# Fitting a minibinder to a bacterial HIRAN domain

An isoleucine on a surface strand, with both hydrophobic and acidic neighbours, marks the binding site on this target, a bacterial HIRAN domain-containing protein. A 92-residue minibinder meets it mainly through helices 1 and 5. Every structure and binding outcome here is computed, not measured.

Target sequence: MGSTGSGNFSDYKRNIGNADQGGDSGQDRCSKAFNSSLEEVQTCQYFTNHGIVPPIGTEVHVNFIRPRLAVTDSNGFCIGYLPTSFNYLKACMDDNFNYEGIVSSSSNNPLPFVSVDIVHI

Starting binder: SEAERRARIGRILEIFLLQAAEEEGVDPEPAILALMAFGFEDTSEFGAEVLRRLGPPSEEQARRYREEFVRRFSNSPDFMFIERTARALSAQ

The predicted pose of the binder on its target:
Amino acid sequence: MGSTGSGNFSDYKRNIGNADQGGDSGQDRCSKAFNSSLEEVQTCQYFTNHGIVPPIGTEVHVNFIRPRLAVTDSNGFCIGYLPTSFNYLKACMDDNFNYEGIVSSSSNNPLPFVSVDIVHI
Amino acid sequence: SEAERRARIGRILEIFLLQAAEEEGVDPEPAILALMAFGFEDTSEFGAEVLRRLGPPSEEQARRYREEFVRRFSNSPDFMFIERTARALSAQ
Repeated sequence: MGSTGSGNFSDYKRNIGNADQGGDSGQDRCSKAFNSSLEEVQTCQYFTNHGIVPPIGTEVHVNFIRPRLAVTDSNGFCIGYLPTSFNYLKACMDDNFNYEGIVSSSSNNPLPFVSVDIVHI
Repeated sequence: SEAERRARIGRILEIFLLQAAEEEGVDPEPAILALMAFGFEDTSEFGAEVLRRLGPPSEEQARRYREEFVRRFSNSPDFMFIERTARALSAQ
């Protein structure tokens, strides 16, 4: 299926054109990998159901749950929300970009905290 | 399967690592070697080529790669972040 040399390096070159970090027109920013802490972790389904934050390495997905971009586990439980500076991803997702990643850091104390590494897959 | 999950995680870490290396203008190979030393091999075409050229590291080489990575990139939060994540996952 044309996966060999599917432009891994050229994808990175095009996707790493980081002049677009603030622009509203750039398809390049749709492909840029990012790390972010999550908001409202304490009140989301994951924490309220489990009593603890997800461990490092937990697979996550970005889904639009109006009016916010939610980060969920593979079962669809909301772990937390992306800051609104990432709202541009909604338009990217409407253009069939999909965002997945992992929990990169998490702690229950002193307050529930989760950060994620997200990539376009 | 667990192998597929591990390969997917390795690809995610490698994508972030390659992006960070390009943004900082540095050679990503030491970071790729460190990722392989944590057991995340054959994650992409770039990583697979590095593995084919150099082979899987011995235990001593793995320790040296991880130590050199920390020394070279200790003032780069993005690289240190990736290393900590890979280390945490490999310890499980």

Each step mutates the template, meaning the best binder so far, and is compared with it.

## Step 1: Ile9→Ser/Gln19→Met

Binder Ile9 rests on target Ile102, while Gln19 touches target Lys32 and Ala33 and hydrogen-bonds to the Ala33 backbone. What happens with serine and methionine in their places?

Prediction: Predicted affinity falls, and no reliable pose emerges. Losing either hydrophobic contact or the hydrogen bond could be responsible.

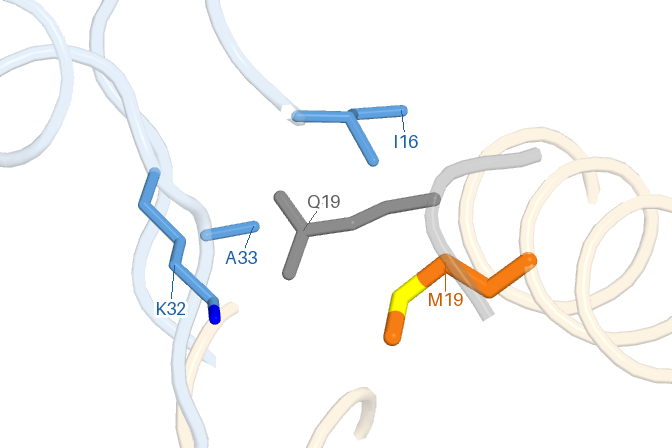
Gln19→Met overlaid on the earlier pose, with the old side chain gray, the new one orange, and target Ile16, Lys32 and Ala33 blue. In every panel, a dashed line is a polar contact in that particular model; only those that persist from model to model count as bonds in the text.

## Step 2: Phe16→Ser

Binder Phe16 lies against target Ala33 and Phe34. How does a small, polar serine compare?

Prediction: The variant is a poorer predicted binder and cannot be placed with confidence. The position probably needs some hydrophobic bulk.

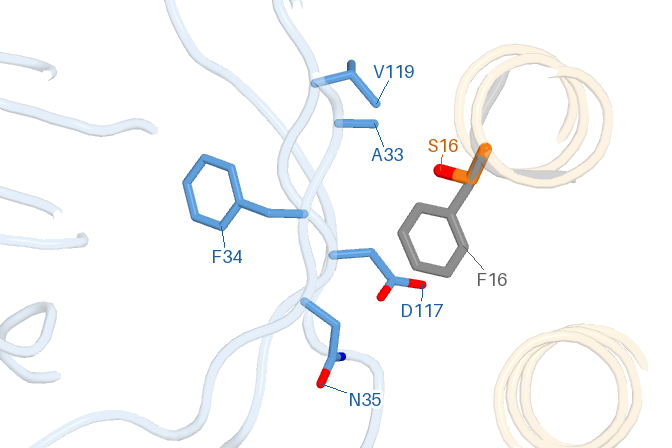
Phe16→Ser overlaid on the earlier pose, near target Ala33, Phe34 and Val119.

## Step 3: Glu22→His

Binder Glu22 only grazes target Lys13. What does histidine do here?

Prediction: It ranks lower, with an uncertain pose. A lost attraction to the lysine is possible, but so faint a contact explains little.

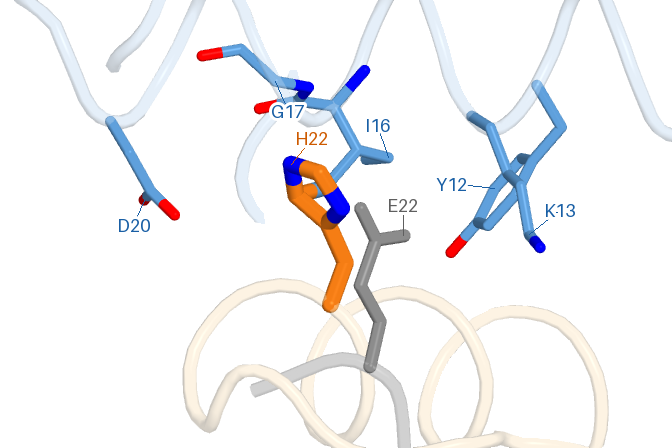
Glu22→His near target Tyr12, Lys13 and Ile16.

## Step 4: Phe81→Arg

On binder helix 5, Phe81 leans on target Asn35. What if arginine replaces it?

Prediction: Predicted affinity rises sharply, and this becomes the template. Arg81 keeps the Asn35 contact and forms a salt bridge with target Asp117, while binder Thr85 reaches target Ser104. The new charge pair is the likely reason.

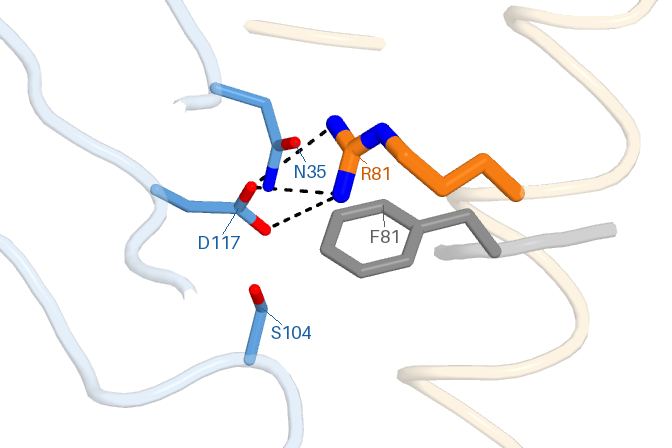
Phe81→Arg with target Asn35, Ser104 and Asp117.

## Step 5: Leu89→Val

Binder Leu89 touches target Ile56. How does the shorter valine fare?

Prediction: It ranks about the same, so the template keeps leucine. Valine still reaches Ile56, which suggests that either side chain can serve.

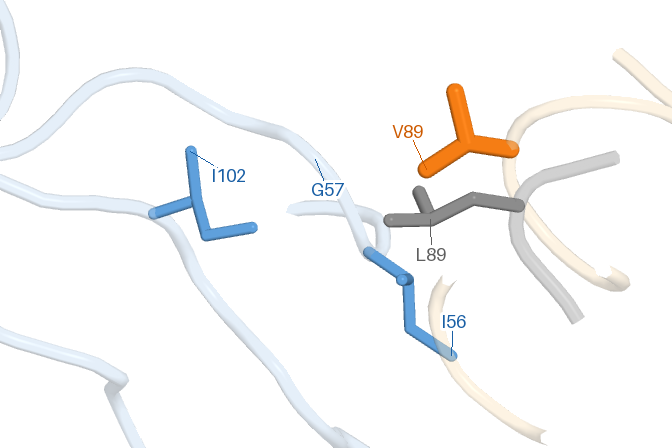
Leu89→Val with target Ile56, Gly57 and Ile102.

## Step 6: Gln19→Asp

Binder Gln19 lies along target Lys32 and Ala33, hydrogen-bonding to the latter's backbone. What follows from a change to aspartate?

Prediction: Predicted affinity decreases steeply. Asp19 still touches Ala33 and has a backbone hydrogen bond to it, but loses Lys32. A shorter, charged side chain may pay more to shed its water here.

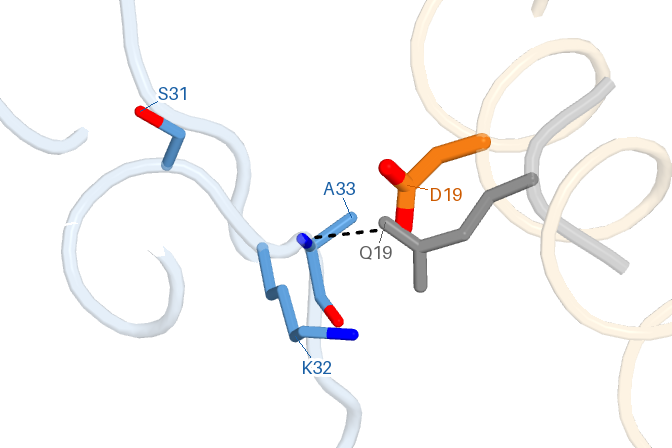
Gln19→Asp beside target Ser31, Lys32 and Ala33.

## Step 7: Arg81→Glu

Binder Arg81 touches target Asn35 and pairs with Asp117. What does reversing its charge do?

Prediction: The result is a far poorer predicted binder. Glu81 sits near the similarly negative Asp117 and the pose shifts, consistent with repulsion replacing attraction.

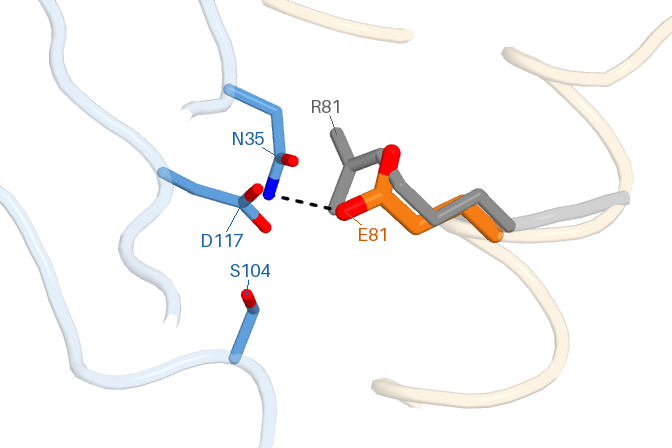
Arg81→Glu near target Asn35, Ser104 and Asp117, with the old binder overlaid on the new pose.

## Step 8: Phe16→Leu

Binder Phe16 now contacts target Ala33, Phe34, Asp117, Ile118 and Val119. How does leucine compare?

Prediction: Leucine is predicted to boost binding and is carried forward. It keeps only Asp117 and Val119, but the pose shifts, bringing binder Leu13 onto target Ile102 and binder Arg81 onto target Ser104. A smaller side chain that stays hydrophobic, unlike serine, may let the helices settle more comfortably.

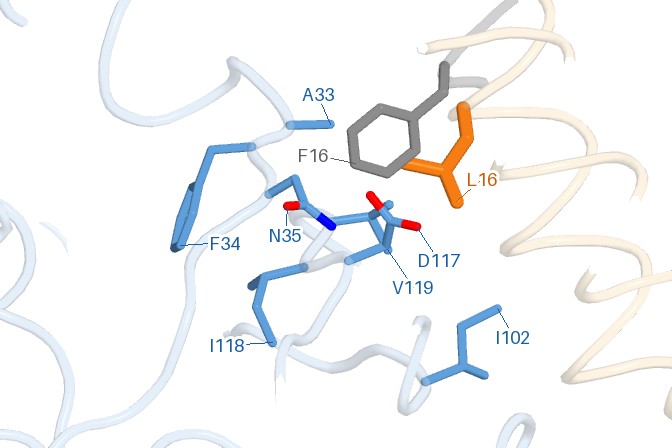
Phe16→Leu among target Ala33, Phe34, Asp117 and Val119.

## Step 9: Arg81→Gln

Binder Arg81 meets target Asn35 and Ser104 as well as its charge partner, Asp117. What happens with neutral, polar glutamine?

Prediction: Predicted affinity falls a long way. The pose shifts and Gln81 merely brushes Ser104. Polarity alone apparently cannot replace arginine's reach and charge.

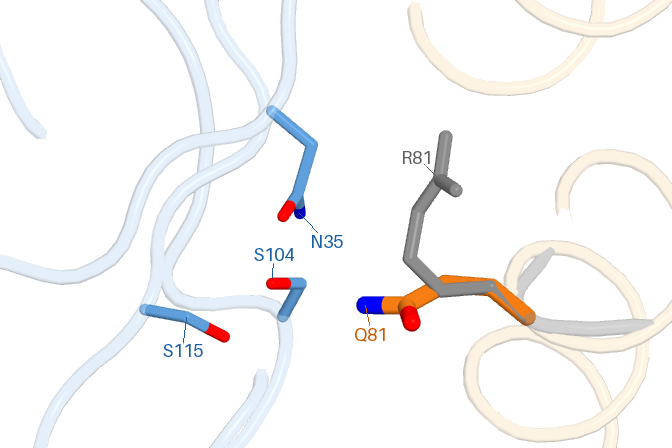
Arg81→Gln near target Asn35, Ser104 and Ser115, with the old binder overlaid on the new pose.

## Step 10: Thr85→Ser

Binder Thr85 sits against target Ile56 and Ile102. Does removing its methyl group matter?

Prediction: Predicted affinity holds roughly steady, and threonine stays. Ser85 only skims target Ile56, Ile102, Val103 and Ser104, so close packing here seems to contribute little.

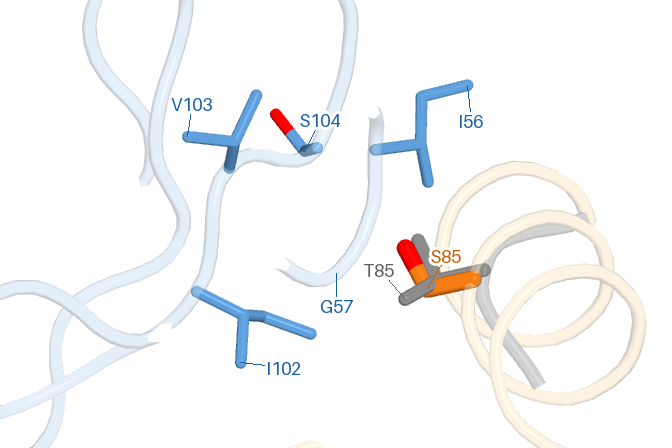
Thr85→Ser with target Ile56, Ile102 and Ser104.

## Step 11: Asp42→Pro/Leu89→Val

Binder Asp42 lies in a loop with no lasting target contact, and Leu89 now touches target Gly57. What do proline and valine do together?

Prediction: Predicted affinity increases, and both mutations enter the template. Pro42 makes no steady contact either, Val89 keeps Gly57, and binder Ile9 regains target Ile102. Proline might stiffen the loop, but valine alone is tested only on an earlier template, so neither can take sole credit.

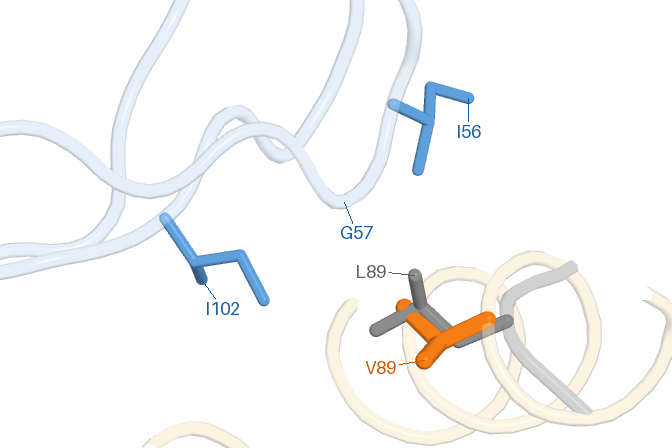
Leu89→Val beside target Ile56, Gly57 and Ile102.

## Step 12: Ile12→Glu

Binder Ile12 nestles among target Gly101, Ile102 and Val119. What if it becomes glutamate?

Prediction: The variant ranks far lower and has no dependable pose. Burying a charge against this hydrophobic patch is probably costly.

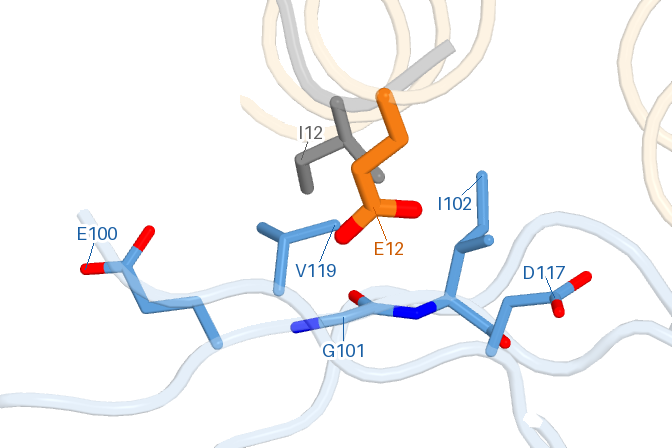
Ile12→Glu overlaid on the earlier pose, near target Glu100, Gly101, Ile102 and Val119.

## Step 13: Leu16→Phe

Binder Leu16 rests on target Asp117 and Val119. How does phenylalanine fare in the present template?

Prediction: Restoring the ring is predicted to diminish binding. It adds contacts with target Ala33, Phe34 and Ile118, while binder Val89 loses target Gly57. As in step 8, overall fit seems to matter more than how much one side chain touches.

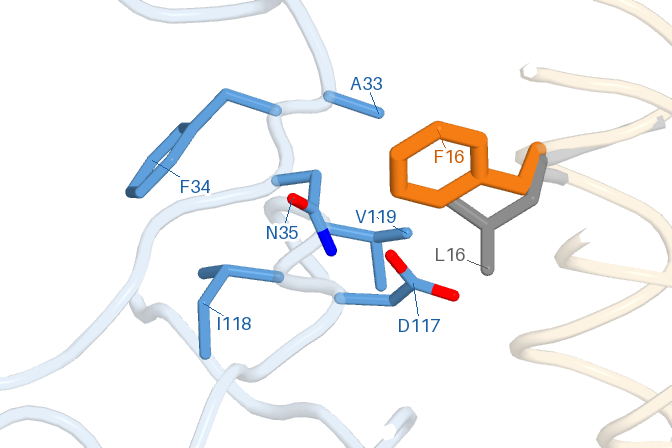
Leu16→Phe near target Ala33, Phe34, Asp117 and Val119, with the old binder overlaid on the new pose.

## Step 14: Arg81→Pro

Binder Arg81 spans target Asn35, Ser104 and Asp117. What does proline do in its place?

Prediction: Predicted affinity decreases. Pro81 has no persistent target contact, so the lost salt bridge is a likely cause. Proline may also disturb helix 5.

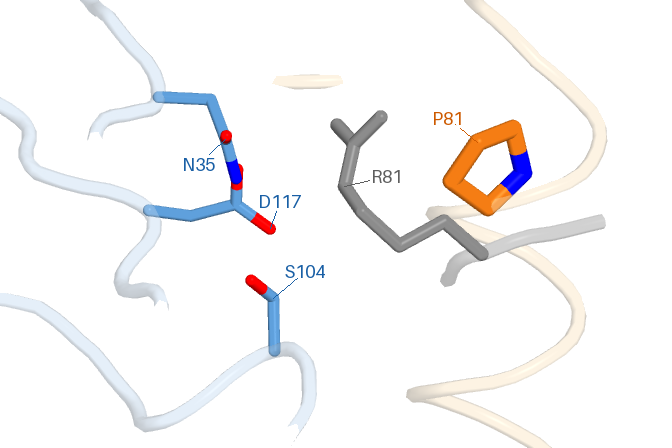
Arg81→Pro with target Asn35, Ser104 and Asp117.

## Step 15: Arg81→Met

Methionine is long and flexible but uncharged. How does it compare with binder Arg81 against target Asn35, Ser104 and Asp117?

Prediction: It gives a poorer predicted binder. Met81 retains only the Asn35 contact, suggesting that length without positive charge is not enough.

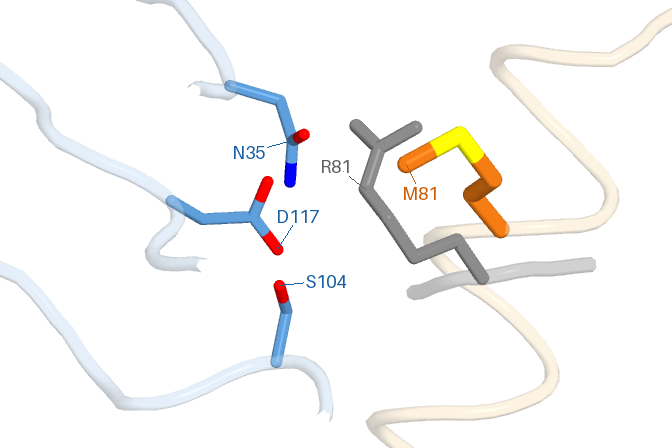
Arg81→Met with target Asn35, Ser104 and Asp117.

## Step 16: Ala88→Gly

Binder Ala88 sets its methyl group against target Ile56. What happens without it?

Prediction: The ranking is essentially unchanged, and alanine remains. Gly88 makes no steady contact, so this small interaction appears dispensable.

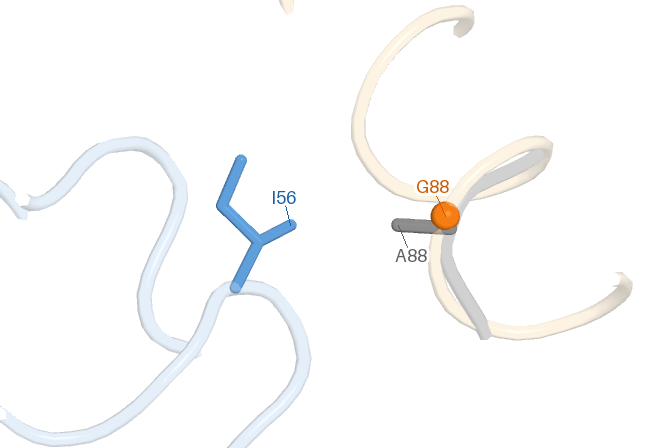
Ala88→Gly beside target Ile56.

## Step 17: Glu41→Arg/Thr85→Met

Binder loop residue Glu41 has no stable target contact, while Thr85 touches target Ile56 and Ile102. What do arginine and methionine bring?

Prediction: Predicted affinity stays about level, and neither mutation is kept. Arg41 finds no steady partner, and Met85 lies across target Ile102, Ser104 and Asp117. Binder Ile9 loses target Glu59 and Ile102, so gains and losses may cancel.

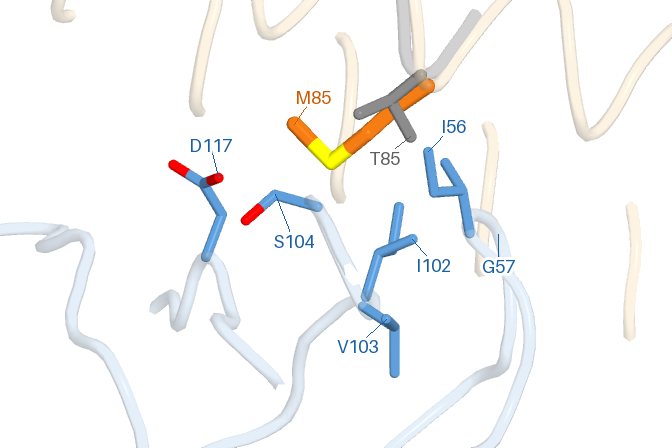
Thr85→Met among target Ile56, Ile102, Ser104 and Asp117.

## Step 18: Arg8→Tyr

Binder Arg8 forms a salt bridge with target Glu59. How does tyrosine fare there?

Prediction: The two rank about equally, so the template keeps arginine. Tyr8 contacts target Glu59, Glu100 and Ile102, and hydrogen-bonds to Glu100 and the Gly101 backbone. These interactions plausibly offset the lost charge pair.

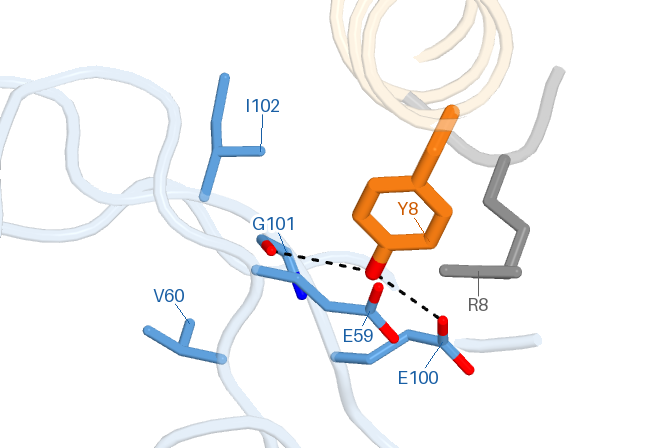
Arg8→Tyr with target Glu59, Glu100, Gly101 and Ile102.

## Step 19: Arg8→Tyr/Ile12→Arg

Binder Arg8 pairs with target Glu59, and Ile12 covers target Gly101, Ile102 and Val119. What if they become tyrosine and arginine?

Prediction: Predicted affinity falls sharply, and the template stands. Tyr8 repeats its contacts from step 18, while Arg12 trades the hydrophobic patch for a salt bridge with target Glu100. Since tyrosine alone changes little, replacing Ile12 is the likely cause.

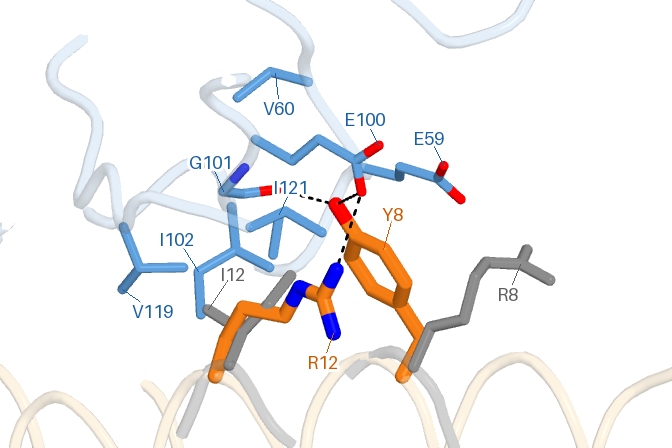
Arg8→Tyr/Ile12→Arg with target Glu59, Glu100, Ile102 and Val119.

## What this target wants from a binder

The best design carries Phe16→Leu/Asp42→Pro/Phe81→Arg/Leu89→Val. It ranks far higher than the start, and its interface is predicted with confidence.

Final binder: SEAERRARIGRILEILLLQAAEEEGVDPEPAILALMAFGFEPTSEFGAEVLRRLGPPSEEQARRYREEFVRRFSNSPDFMRIERTARAVSAQ

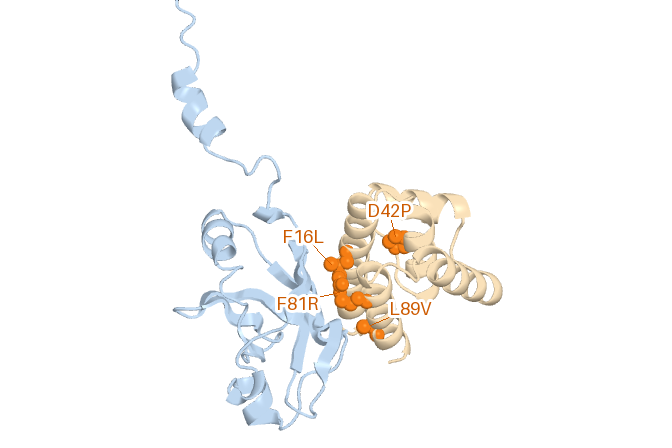
The whole final complex, with the target pale blue, the binder pale orange and side chains that differ from the start as orange spheres.

The predictions favor a hydrophobic centre on binder helix 1. Ile12 covers target Gly101, Ile102 and Val119, with the medium-sized Leu16 beside it. Further along, neutral Gln19 hydrogen-bonds to the backbone of target Ala33, and Glu22 is preferred to histidine for unclear reasons. On helix 5, they favor Arg81, paired with target Asp117, over every alternative tried.

Binder positions 8, 85, 88 and 89 look more tolerant, and Pro42 with Val89 helps as a pair. The predictions argue against a charge of either sign at position 12, serine or phenylalanine at 16, aspartate at 19, and losing the positive charge at 81.